The surface this nanobody covered on nitrogen regulatory protein P-II, from Nitrososphaerota, was mostly helical: two stretches of helix and the edge of an adjoining loop. Structures and changes in binding all came from computational prediction, with nothing measured in the lab.

Target sequence: MKRIEAIIPSNRLNLIVAAIEEMGVSGITTIESKGRGKAARPSLRSSRGTSTQIAEYNSLITIITIVEDSRVDQIIGTILNVASTGSSGDGKIFISSVDDIIDIQTKKKDIV

Starting nanobody: EVQLVESGGGLVQAGGSLRLSCVASGITIEKKALAWYRQPPGNERDWVATIFLTILTYADSVKGRFTVSRDNAKNTLYLQMNSLEPEDTATYYCWDGKSKIWGQGTLVTVSS

Co-folded model of the target and the binder:
Amino acid sequence: MKRIEAIIPSNRLNLIVAAIEEMGVSGITTIESKGRGKAARPSLRSSRGTSTQIAEYNSLITIITIVEDSRVDQIIGTILNVASTGSSGDGKIFISSVDDIIDIQTKKKDIV
Amino acid sequence: EVQLVESGGGLVQAGGSLRLSCVASGITIEKKALAWYRQPPGNERDWVATIFLTILTYADSVKGRFTVSRDNAKNTLYLQMNSLEPEDTATYYCWDGKSKIWGQGTLVTVSS
């Protein structure tokens, strides 16, 4: 099993979740956060139009899902296709191994 | 019962083309995430391409050469394979993410 953690701009969330749910992933966790990367921060314009302000942090969503090893490339490819613009600030995907899964209701290891 | 049946495999020279078909029964494919995978001899299954709604996603090794499509009226998924290379030799499978059903596969052999 692999844990896929994708940190993406929030405007991509709904389409990515819909796509990977239809690909048969069993669970998806989302976390809203604010980040400050090396990408240029968006400029904010006041309603009076006399100044430009730089947003302090970019709004980011983290998607976490756990998938079989054979499915990792399909899920990664889908996230990249939907989220990537070729610009800085598109986000990152982290992939890690999952050794065990324990179901809190049953108190037993899941067979995955 | 959900069934997926692949056809269209065969022997082809390097640089040639083939079109694979996957006929589905027991499901309507229009809104499903369907995929092509391939298993080279003696290796694990590798993801090739996915279609979900209008989203088409490809493995890097096949981008620009392969095209996934579907015909909703025939309930059929297609893989158009152009500029075939010996490395494309594999058994090709279609897969439905929601039902987690594999087809039986169709063998593609690319000779140099």
């Amino acid at each position: 099993m692999k844990r896929i953690e994708a940190i993406i701009p929030s405007n991509r969330l709904n389409l990515i979740v819909a796509a990977i749910e239809e690909m048969g992933v069993s669970g998806i966790t989302t976390i809203e956060s604010k980040g400050r990367g090396k990408a240029a921060r968006p400029s904010l314009r006041s309603s009076r139009g006399t100044s430009t302000q730089i947003a302090e942090y970019n709004s980011l969503i983290t998607i976490i899902t756990i998938v079989e090893d054979s499915r990792v490339d399909q899920i990664i490819g889908t996230i990249l296709n939907v989220a990537s613009t070729g610009s800085s600030g598109d986000g990152k995907i982290f992939i890690s191994s999952v050794d065990d899964i324990i179901d809190i209701q049953t108190k037993k290891k899941d067979i995955v | 019962e959900v069934q997926l049946v692949e056809s269209g495999g065969g022997l082809v020279q390097a640089g040639g083309s083939l079109r694979l078909s996957c006929v589905a029964s027991g499901i309507t494919i229009e809104k499903k995430a369907l995929a092509w995978y391939r298993q080279p001899p003696g290796n694990e299954r590798d993801w090739v391409a996915t279609i979900f709604l209008t989203i088409l996603t490809y493995a890097d090794s096949v981008k620009g050469r392969f095209t996934v499509s579907r015909d909703n009226a025939k309930n059929t998924l297609y893989l158009q394979m152009n500029s075939l290379e010996p490395e494309d030799t594999a058994t090709y499978y279609c897969w439905d993410g929601k039902s987690k059903i594999w087809g039986q596969g169709t063998l593609v052999t690319v000779s140099s």

Numbering runs sequentially along each chain rather than following an antibody scheme. One target stretch ran from Leu15 to Met23, with Gly24 just beyond it, and the other from Arg71 to Val82. Every substitution below was in the nanobody, made on the best design so far, which I call the template.

## Trial 1: positions 28 and 33

Thr28→Ile/Ala33→Gly was expected to weaken binding severely. Both sites were in CDR1. Thr28 had no lasting contact, while Ala33 rested against the target's Glu22 and Met23. Glycine removed that methyl group and loosened the backbone, but with no reliable pose for the variant, the cause stayed open.

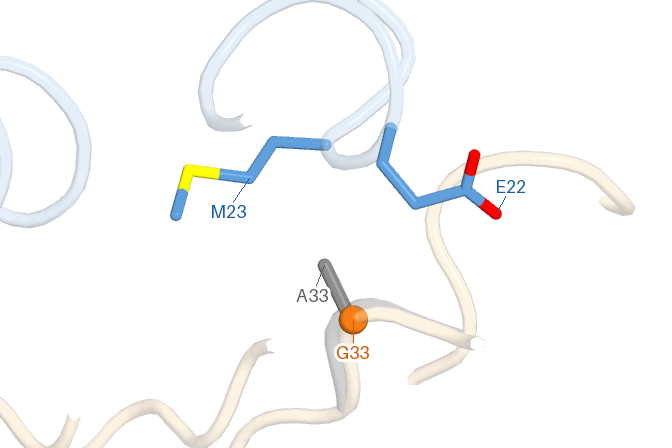
Ala33→Gly laid onto the template's pose beside Glu22 and Met23, with the old side chain gray, the new one orange and target residues blue. Only one of the repeated predictions is pictured each time, with dashes for its possible hydrogen bonds; a bond that most other predictions lack is treated as absent in the text.

## Trial 2: positions 33 and 50

Due to Ala33→Gly/Thr50→His, the predicted interaction was badly undermined. Thr50, in CDR2, had touched the target's Met23 and hydrogen-bonded to its Gln74. Both substitutions thus altered the packing around Met23, which may have mattered, though the variant could not be placed with confidence.

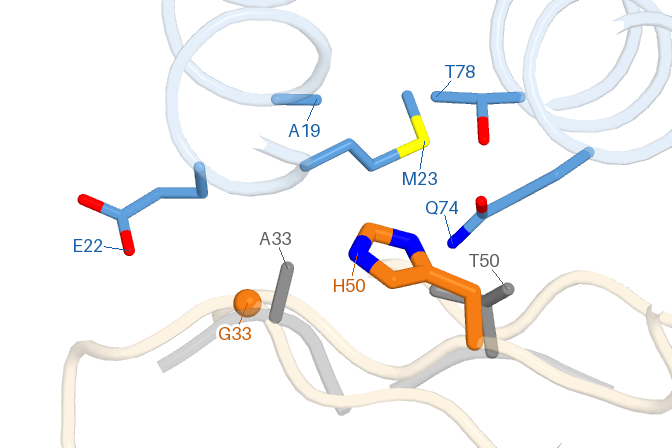
Thr50→His/Ala33→Gly with target Glu22, Met23, Gln74 and Thr78.

## Trial 3: CDR2 and CDR3

What Ile55→Leu/Leu56→Phe/Trp95→Tyr/Gly97→Lys did, basically, was reduce predicted binding sharply. Ile55 had leaned on the target's Leu15 and Val82, Leu56's backbone had bonded to Asn81, and Trp95 had lain against Arg71. Gly97 had only grazed target residues 22–24. No dependable pose emerged to separate the four effects.

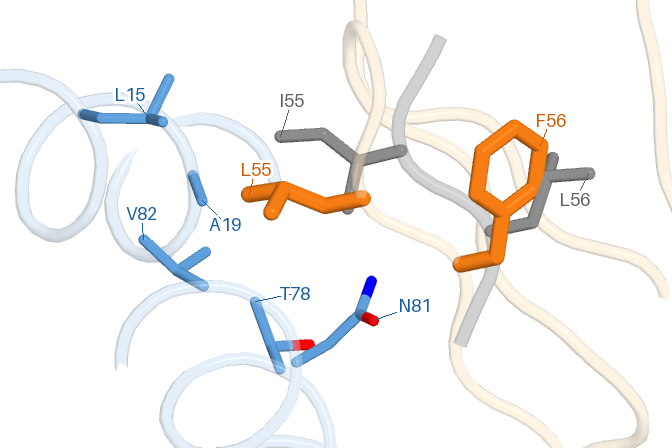
Ile55→Leu/Leu56→Phe near target Leu15, Asn81 and Val82.

## Trial 4: positions 97 and 99

It seemed that Gly97→Met/Ser99→Asn left predicted affinity far lower. Methionine put a long side chain into CDR3 where glycine had skimmed the target, and Ser99 had no regular partner. This template may not have accommodated the bulk, but the pose was too uncertain to tell.

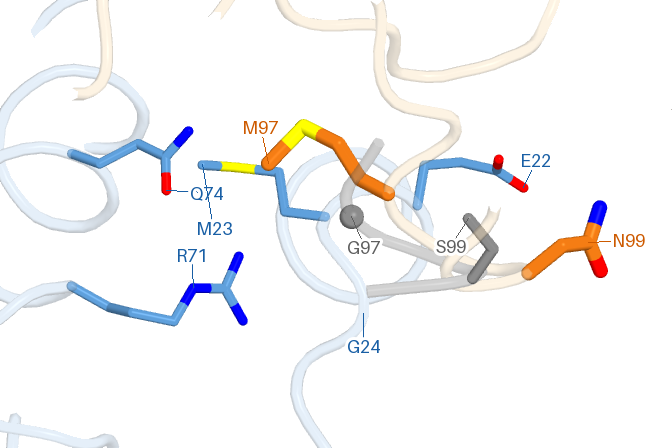
Gly97→Met/Ser99→Asn near target Glu22, Met23, Gly24 and Arg71.

## Trial 5: positions 57 and 98

Binding-wise, the Thr57→Lys/Lys98→Ile variant was heavily impaired in the prediction. Thr57 had sat against the target's Gly77 and Asn81, hydrogen-bonding to the latter, and Lys98 had shared a backbone bond with Glu22. No convincing pose remained. Lysine was plausibly too long for position 57, while isoleucine removed a positive charge near an acidic residue.

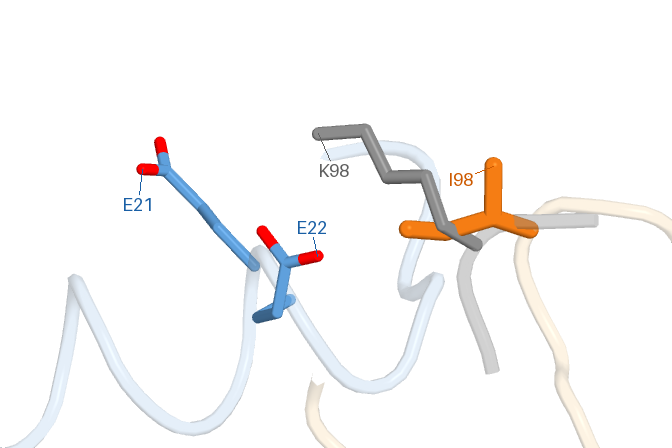
Lys98→Ile laid onto the template's pose beside target Glu21 and Glu22.

## Trial 6: positions 56 and 57

Leu56→Thr/Thr57→Ala was expected to leave binding about as it was, so the template stayed. Thr56 kept the bond to the target's Asn81, which needed only main-chain atoms. Ala57 still touched Asn81 but gave up threonine's hydrogen bond and the Gly77 contact, and Lys98 lost its backbone bond to Glu22. Apparently the Thr57 hydroxyl was dispensable.

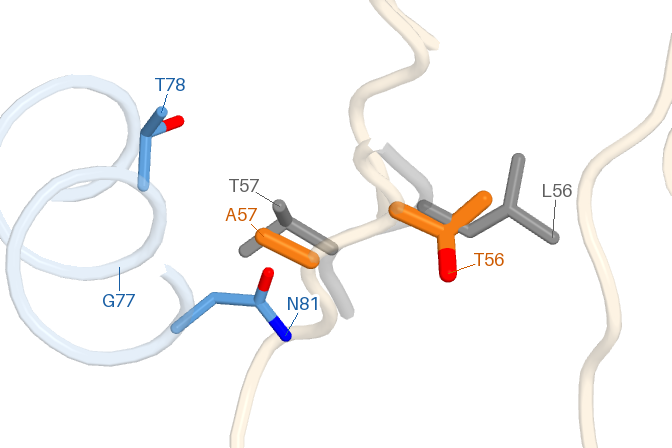
Thr57→Ala/Leu56→Thr with target Gly77, Thr78 and Asn81.

## Trial 7: positions 52, 55, 56 and 97

Due to Phe52→Val/Ile55→Val/Leu56→Phe/Gly97→Leu, the modelled interaction was seriously undermined. Phe52 had covered the target's Ala18, Ala19 and Glu22. Two contacting side chains shrank while two others grew, and without a trustworthy pose no single substitution could be blamed.

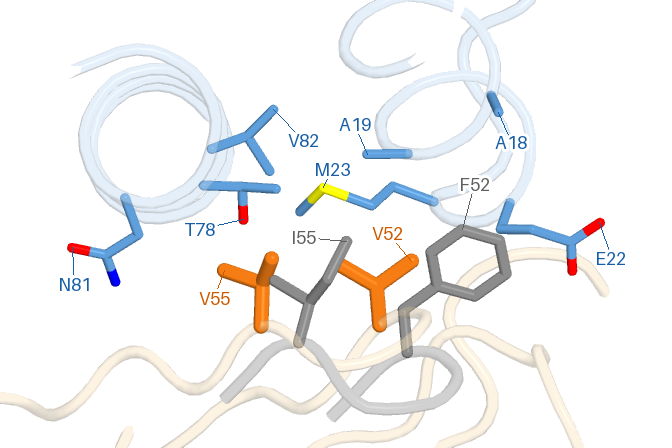
Phe52→Val/Ile55→Val near target Ala18, Ala19, Glu22 and Val82.

## Trial 8: positions 56 and 97

What Leu56→Tyr/Gly97→Ala did, basically, was cut predicted binding steeply, leaving no clear pose. The old contacts explained little, since Leu56 had bonded through its backbone and Gly97 had hardly reached the target. As in trials 3 and 7, an aromatic residue at 56 came together with a side chain at 97, so the two remained confounded.

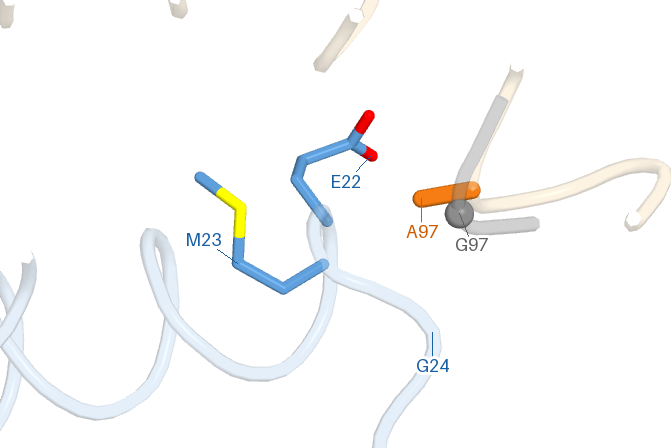
Gly97→Ala beside target Glu22, Met23 and Gly24.

## Trial 9: positions 33, 54, 57 and 99

It seemed that Ala33→Gly/Thr54→Glu/Thr57→Val/Ser99→Asn left predicted affinity higher, and this became the template. Gly33 traded alanine's packing for a backbone hydrogen bond to the target's Glu22. Val57, shaped like threonine but nonpolar, lost the bond to Asn81 and nestled against Gly77, Thr78 and Asn81. Positions 54 and 99 had no stable contacts before or after.

A closer fit to both helices was a reasonable explanation, though no substitution was isolated. Gly33 had also appeared in trials 1 and 2, so its effect probably depended on its neighbors.

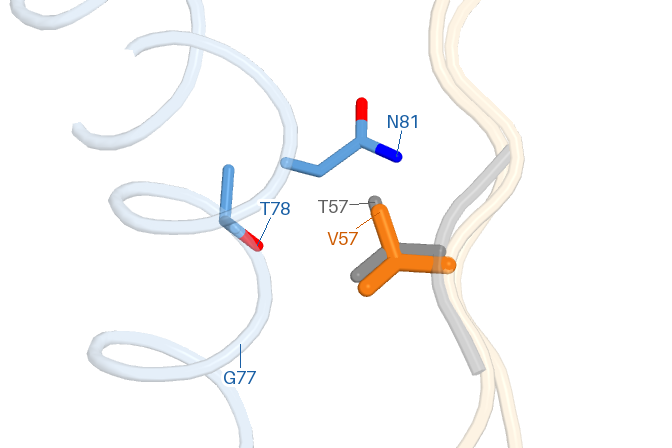
Thr57→Val with target Gly77, Thr78 and Asn81.

## Trial 10: positions 33, 57, 97 and 100

Binding-wise, the Gly33→Arg/Val57→Ile/Gly97→Ser/Lys100→Trp variant was predicted to be greatly impaired. All four residues grew, including Gly97 and Lys100, which had only brushed the target. Arginine may have crowded the spot where Gly33's backbone met the target's Glu22, but there was no credible pose to check.

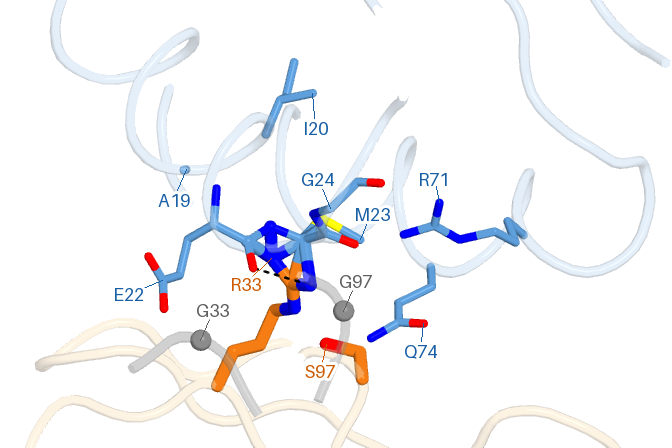
Gly33→Arg/Gly97→Ser near target Glu22, Met23 and Gly24.

## Trial 11: positions 33, 52, 56 and 98

Gly33→Tyr/Phe52→Leu/Leu56→Phe/Lys98→Thr was expected to weaken binding drastically, and its placement was unresolved. In this template Lys98 held the target's Glu22 by both a backbone bond and a salt bridge. Threonine could not supply the charge, and tyrosine again put bulk at 33, so Glu22 was a likely trouble spot.

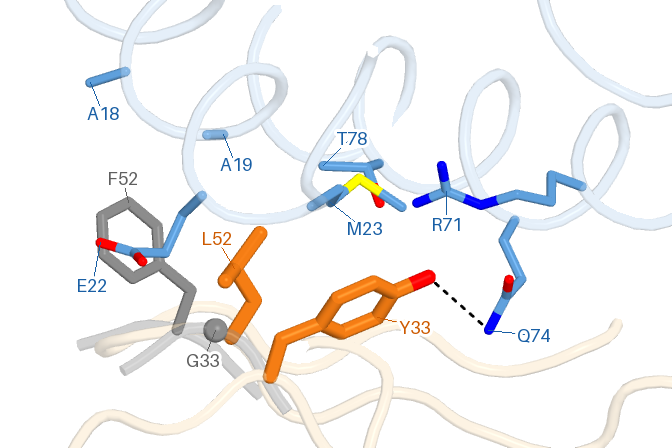
Phe52→Leu/Gly33→Tyr near target Ala18, Ala19, Glu22 and Met23.

## Trial 12: positions 50 and 56

With Thr50→Ser/Leu56→Ile, the predicted interaction was essentially undisturbed, and the template was kept. Serine retained the hydroxyl, the bond to the target's Gln74 and the contact with Met23. Ile56 lost the backbone bond to Asn81, but the binder's Ile55 moved against that residue, perhaps compensating.

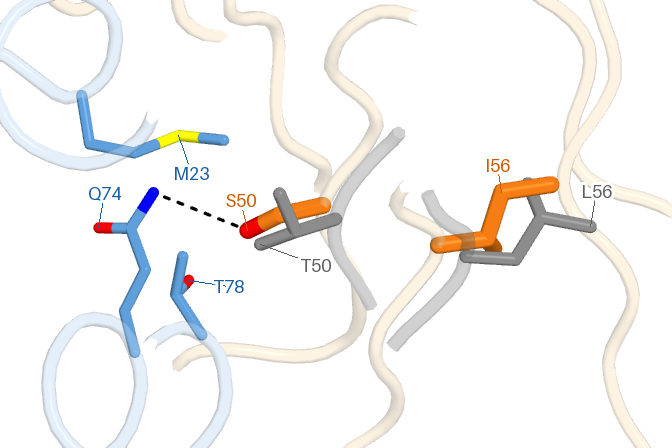
Thr50→Ser/Leu56→Ile with target Met23, Gln74 and Thr78.

## Trial 13: positions 52 and 97

What Phe52→Ser/Gly97→Met did, basically, was boost predicted binding, giving a new template. In place of the ring lying over the helix, Ser52 hydrogen-bonded to the backbone of the target's Ala19 and touched Ala19 and Met23. The binder's Leu53 settled onto Ala18 and Ala19, Met97 met Met23, and Gly33's bond to Glu22 now joined the two backbones. Framework residues Tyr37 and Trp47 lost packing on Gln74 and Asp73, respectively.

Met97 had fared poorly in trial 4, alongside Ala33 and Phe52. Smaller residues there may have let the nanobody reseat so that methionine fitted.

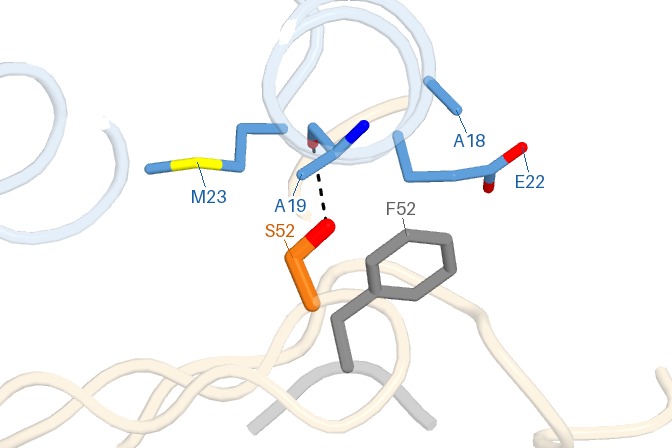
Phe52→Ser with target Ala18, Ala19, Glu22 and Met23.

## Trial 14: positions 52 and 57

It seemed that Ser52→Arg/Val57→Phe left computed affinity much lower, with no settled pose. Ser52 had fitted close to the target's Ala19, and Val57 against Gly77 and Thr78. Two large side chains probably held the nanobody off these shallow surfaces.

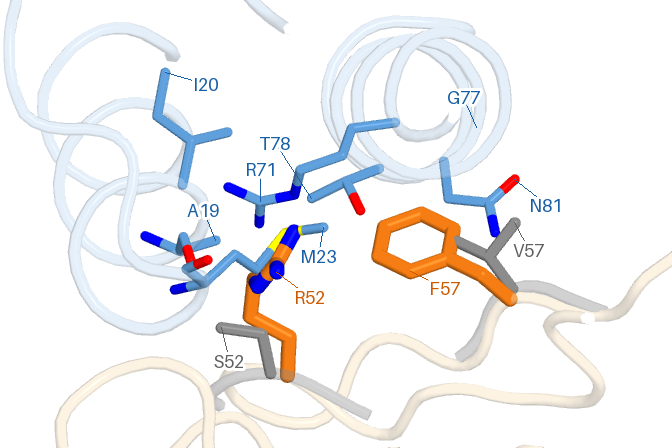
Ser52→Arg/Val57→Phe laid onto the template's pose near target Ala19, Met23, Gly77 and Thr78.

## Trial 15: positions 31 and 98

Binding-wise, the Lys31→Arg/Lys98→Asp variant was severely impaired in the model. Lys31 had only grazed the target's Glu22, and arginine preserved its charge. Lys98 had formed a salt bridge with Glu22 and rested on Gly24. Charge reversal there was the likelier culprit, though no firm pose confirmed it.

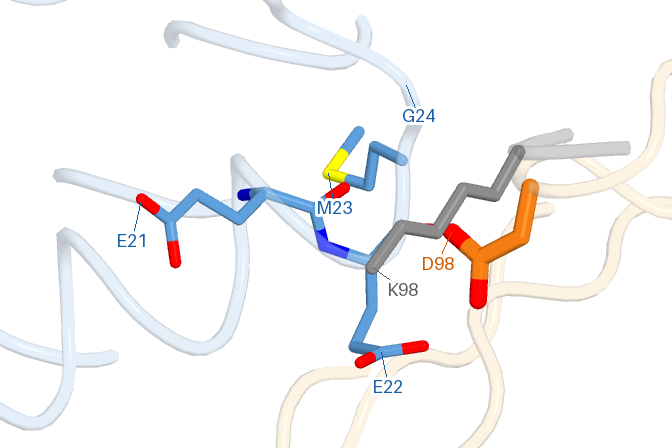
Lys98→Asp laid onto the template's pose near target Glu21, Glu22 and Gly24.

## Trial 16: positions 52 and 98

Ser52→Lys/Lys98→Arg was expected to weaken binding greatly. Arginine kept the charge facing the target's Glu22, though with a different shape. Lysine removed the hydroxyl that had bonded to Ala19 and put a long, charged chain beside Met23. That looked the harsher change, but the pose was unreliable.

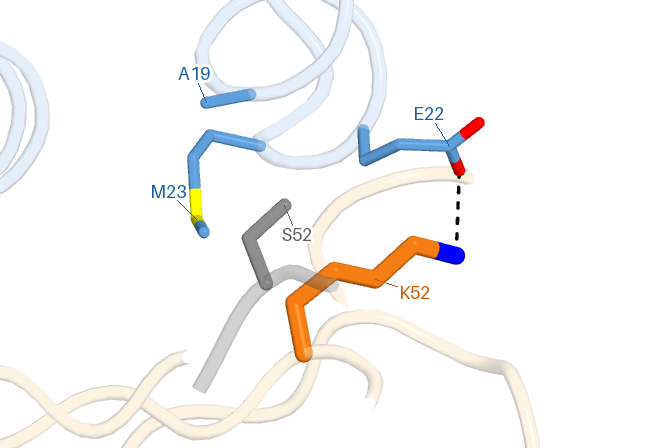
Ser52→Lys with target Ala19, Glu22 and Met23.

## Trial 17: positions 50 and 52

Due to Thr50→Ser/Ser52→Gly, the predicted interaction was strongly undermined, and the nanobody shifted. Gly52 lost the bond to the target's Ala19, Leu53 left Ala18 and Ala19, and Gly33 let go of Glu22. Ser50 bonded to Gln74, which Thr50 had been only skimming, while Tyr37 and Trp47 picked up the target's Ser70 and Asp73.

Since Ser50 had been tolerated in trial 12, losing the Ser52 side chain was the more probable cause. Smallness alone seemed insufficient at 52.

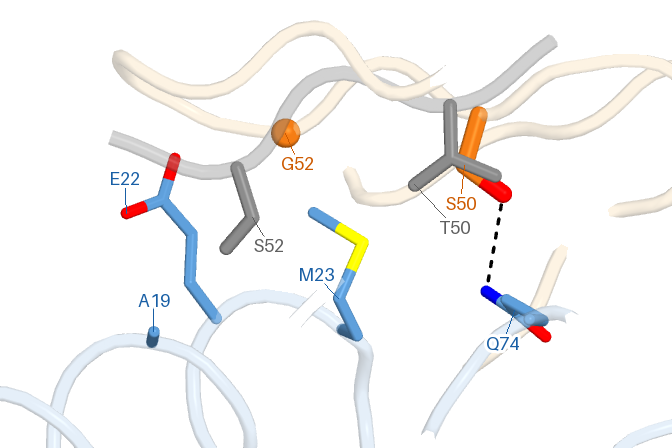
Ser52→Gly/Thr50→Ser with target Ala19, Glu22, Met23 and Gln74.

## Trial 18: positions 33 and 57

What Gly33→Ala/Val57→Thr did, basically, was reduce predicted binding. Both restored starting residues. Ala33 packed on the target's Glu22 and Met23 at the expense of the backbone bond, and Thr57 kept Gly77 but lost Thr78. Lys98's salt bridge disappeared, and the binder's Lys100 came near the like-charged Arg71. New contacts from Trp47 to Asp73 and from Met97's backbone to Arg71 apparently did not make up for this.

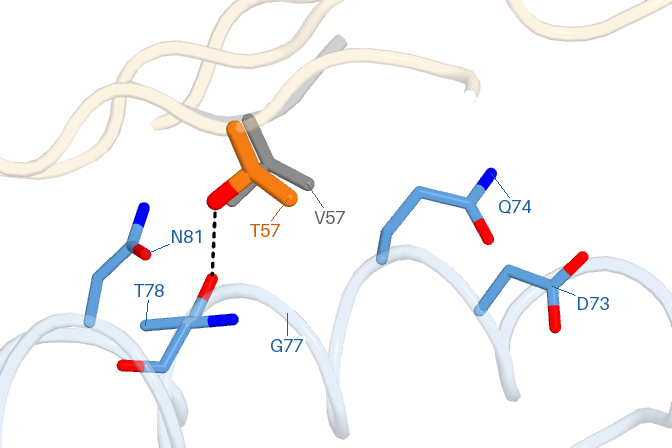
Val57→Thr near target Gly77, Thr78 and Asn81.

## Trial 19: positions 28 and 50

It seemed that Thr28→Ile/Thr50→His left predicted affinity higher, and the variant was kept. Position 28 still had no lasting contact. Where Thr50 had scarcely reached the target's Met23 and Gln74, histidine's longer, polar ring packed on both and hydrogen-bonded to Thr78. Bridging the helices was the likely benefit, although His50 was not tested alone. Both substitutions had appeared in much weaker predictions in trials 1 and 2, suggesting that they needed the remodelled surroundings.

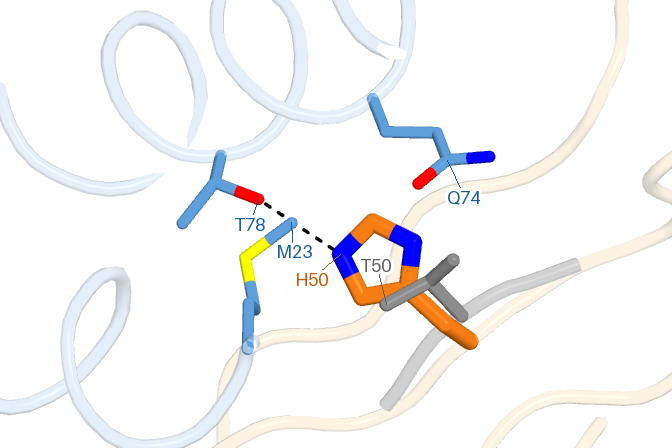
Thr50→His with target Met23, Gln74 and Thr78.

## The final design and the target's preferences

The design from trial 19 was the best overall, with a confidently modelled interface and far better predicted binding than the start. It carried Thr28→Ile/Ala33→Gly/Thr50→His/Phe52→Ser/Thr54→Glu/Thr57→Val/Gly97→Met/Ser99→Asn.

Final nanobody: EVQLVESGGGLVQAGGSLRLSCVASGIIIEKKGLAWYRQPPGNERDWVAHISLEILVYADSVKGRFTVSRDNAKNTLYLQMNSLEPEDTATYYCWDMKNKIWGQGTLVTVSS

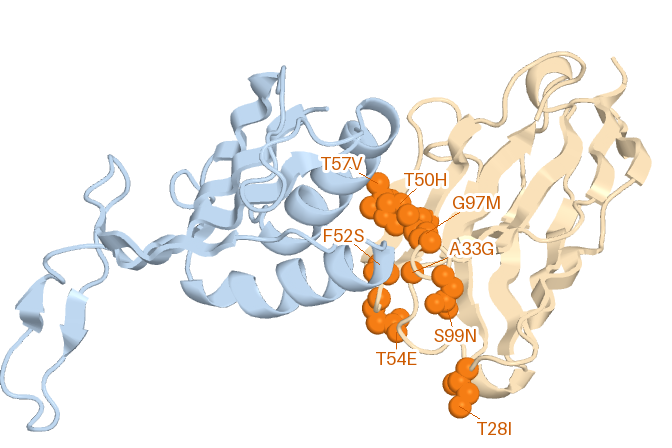
The final complex, with the target pale blue, the nanobody pale orange and side chains that differ from the start as orange spheres.

On the first target helix, the predictions favored a close approach. Gly33 bonded backbone to backbone with Glu22, and Lys98 supplied that residue's salt bridge. The small hydroxyl side chain of Ser52 reached Ala19's backbone, with Leu53 covering Ala18 and Ala19. The target's Met23 was surrounded by the binder's His50, Ser52 and Met97.

On the second helix, they favored compact nonpolar residues: Val57 over the target's Gly77 and Thr78, and Ile55 against Thr78 and Val82. Hydrogen bonds ran from His50 to Thr78, Tyr37 to Gln74 and Leu56's backbone to Asn81, while Trp47 packed on Gln74. Binder positions 28, 54 and 99 had no evident contact role.

The predictions disfavored variants with bulk at binder position 33, glycine or long basic residues at 52, aromatics at 56, anything larger than valine or threonine at 57, or any replacement of Lys98. Each came with other substitutions, so these are cautions rather than isolated effects. Gly33, His50 and Met97 were favored only in certain combinations, and are best treated as a set with Ser52 and Val57.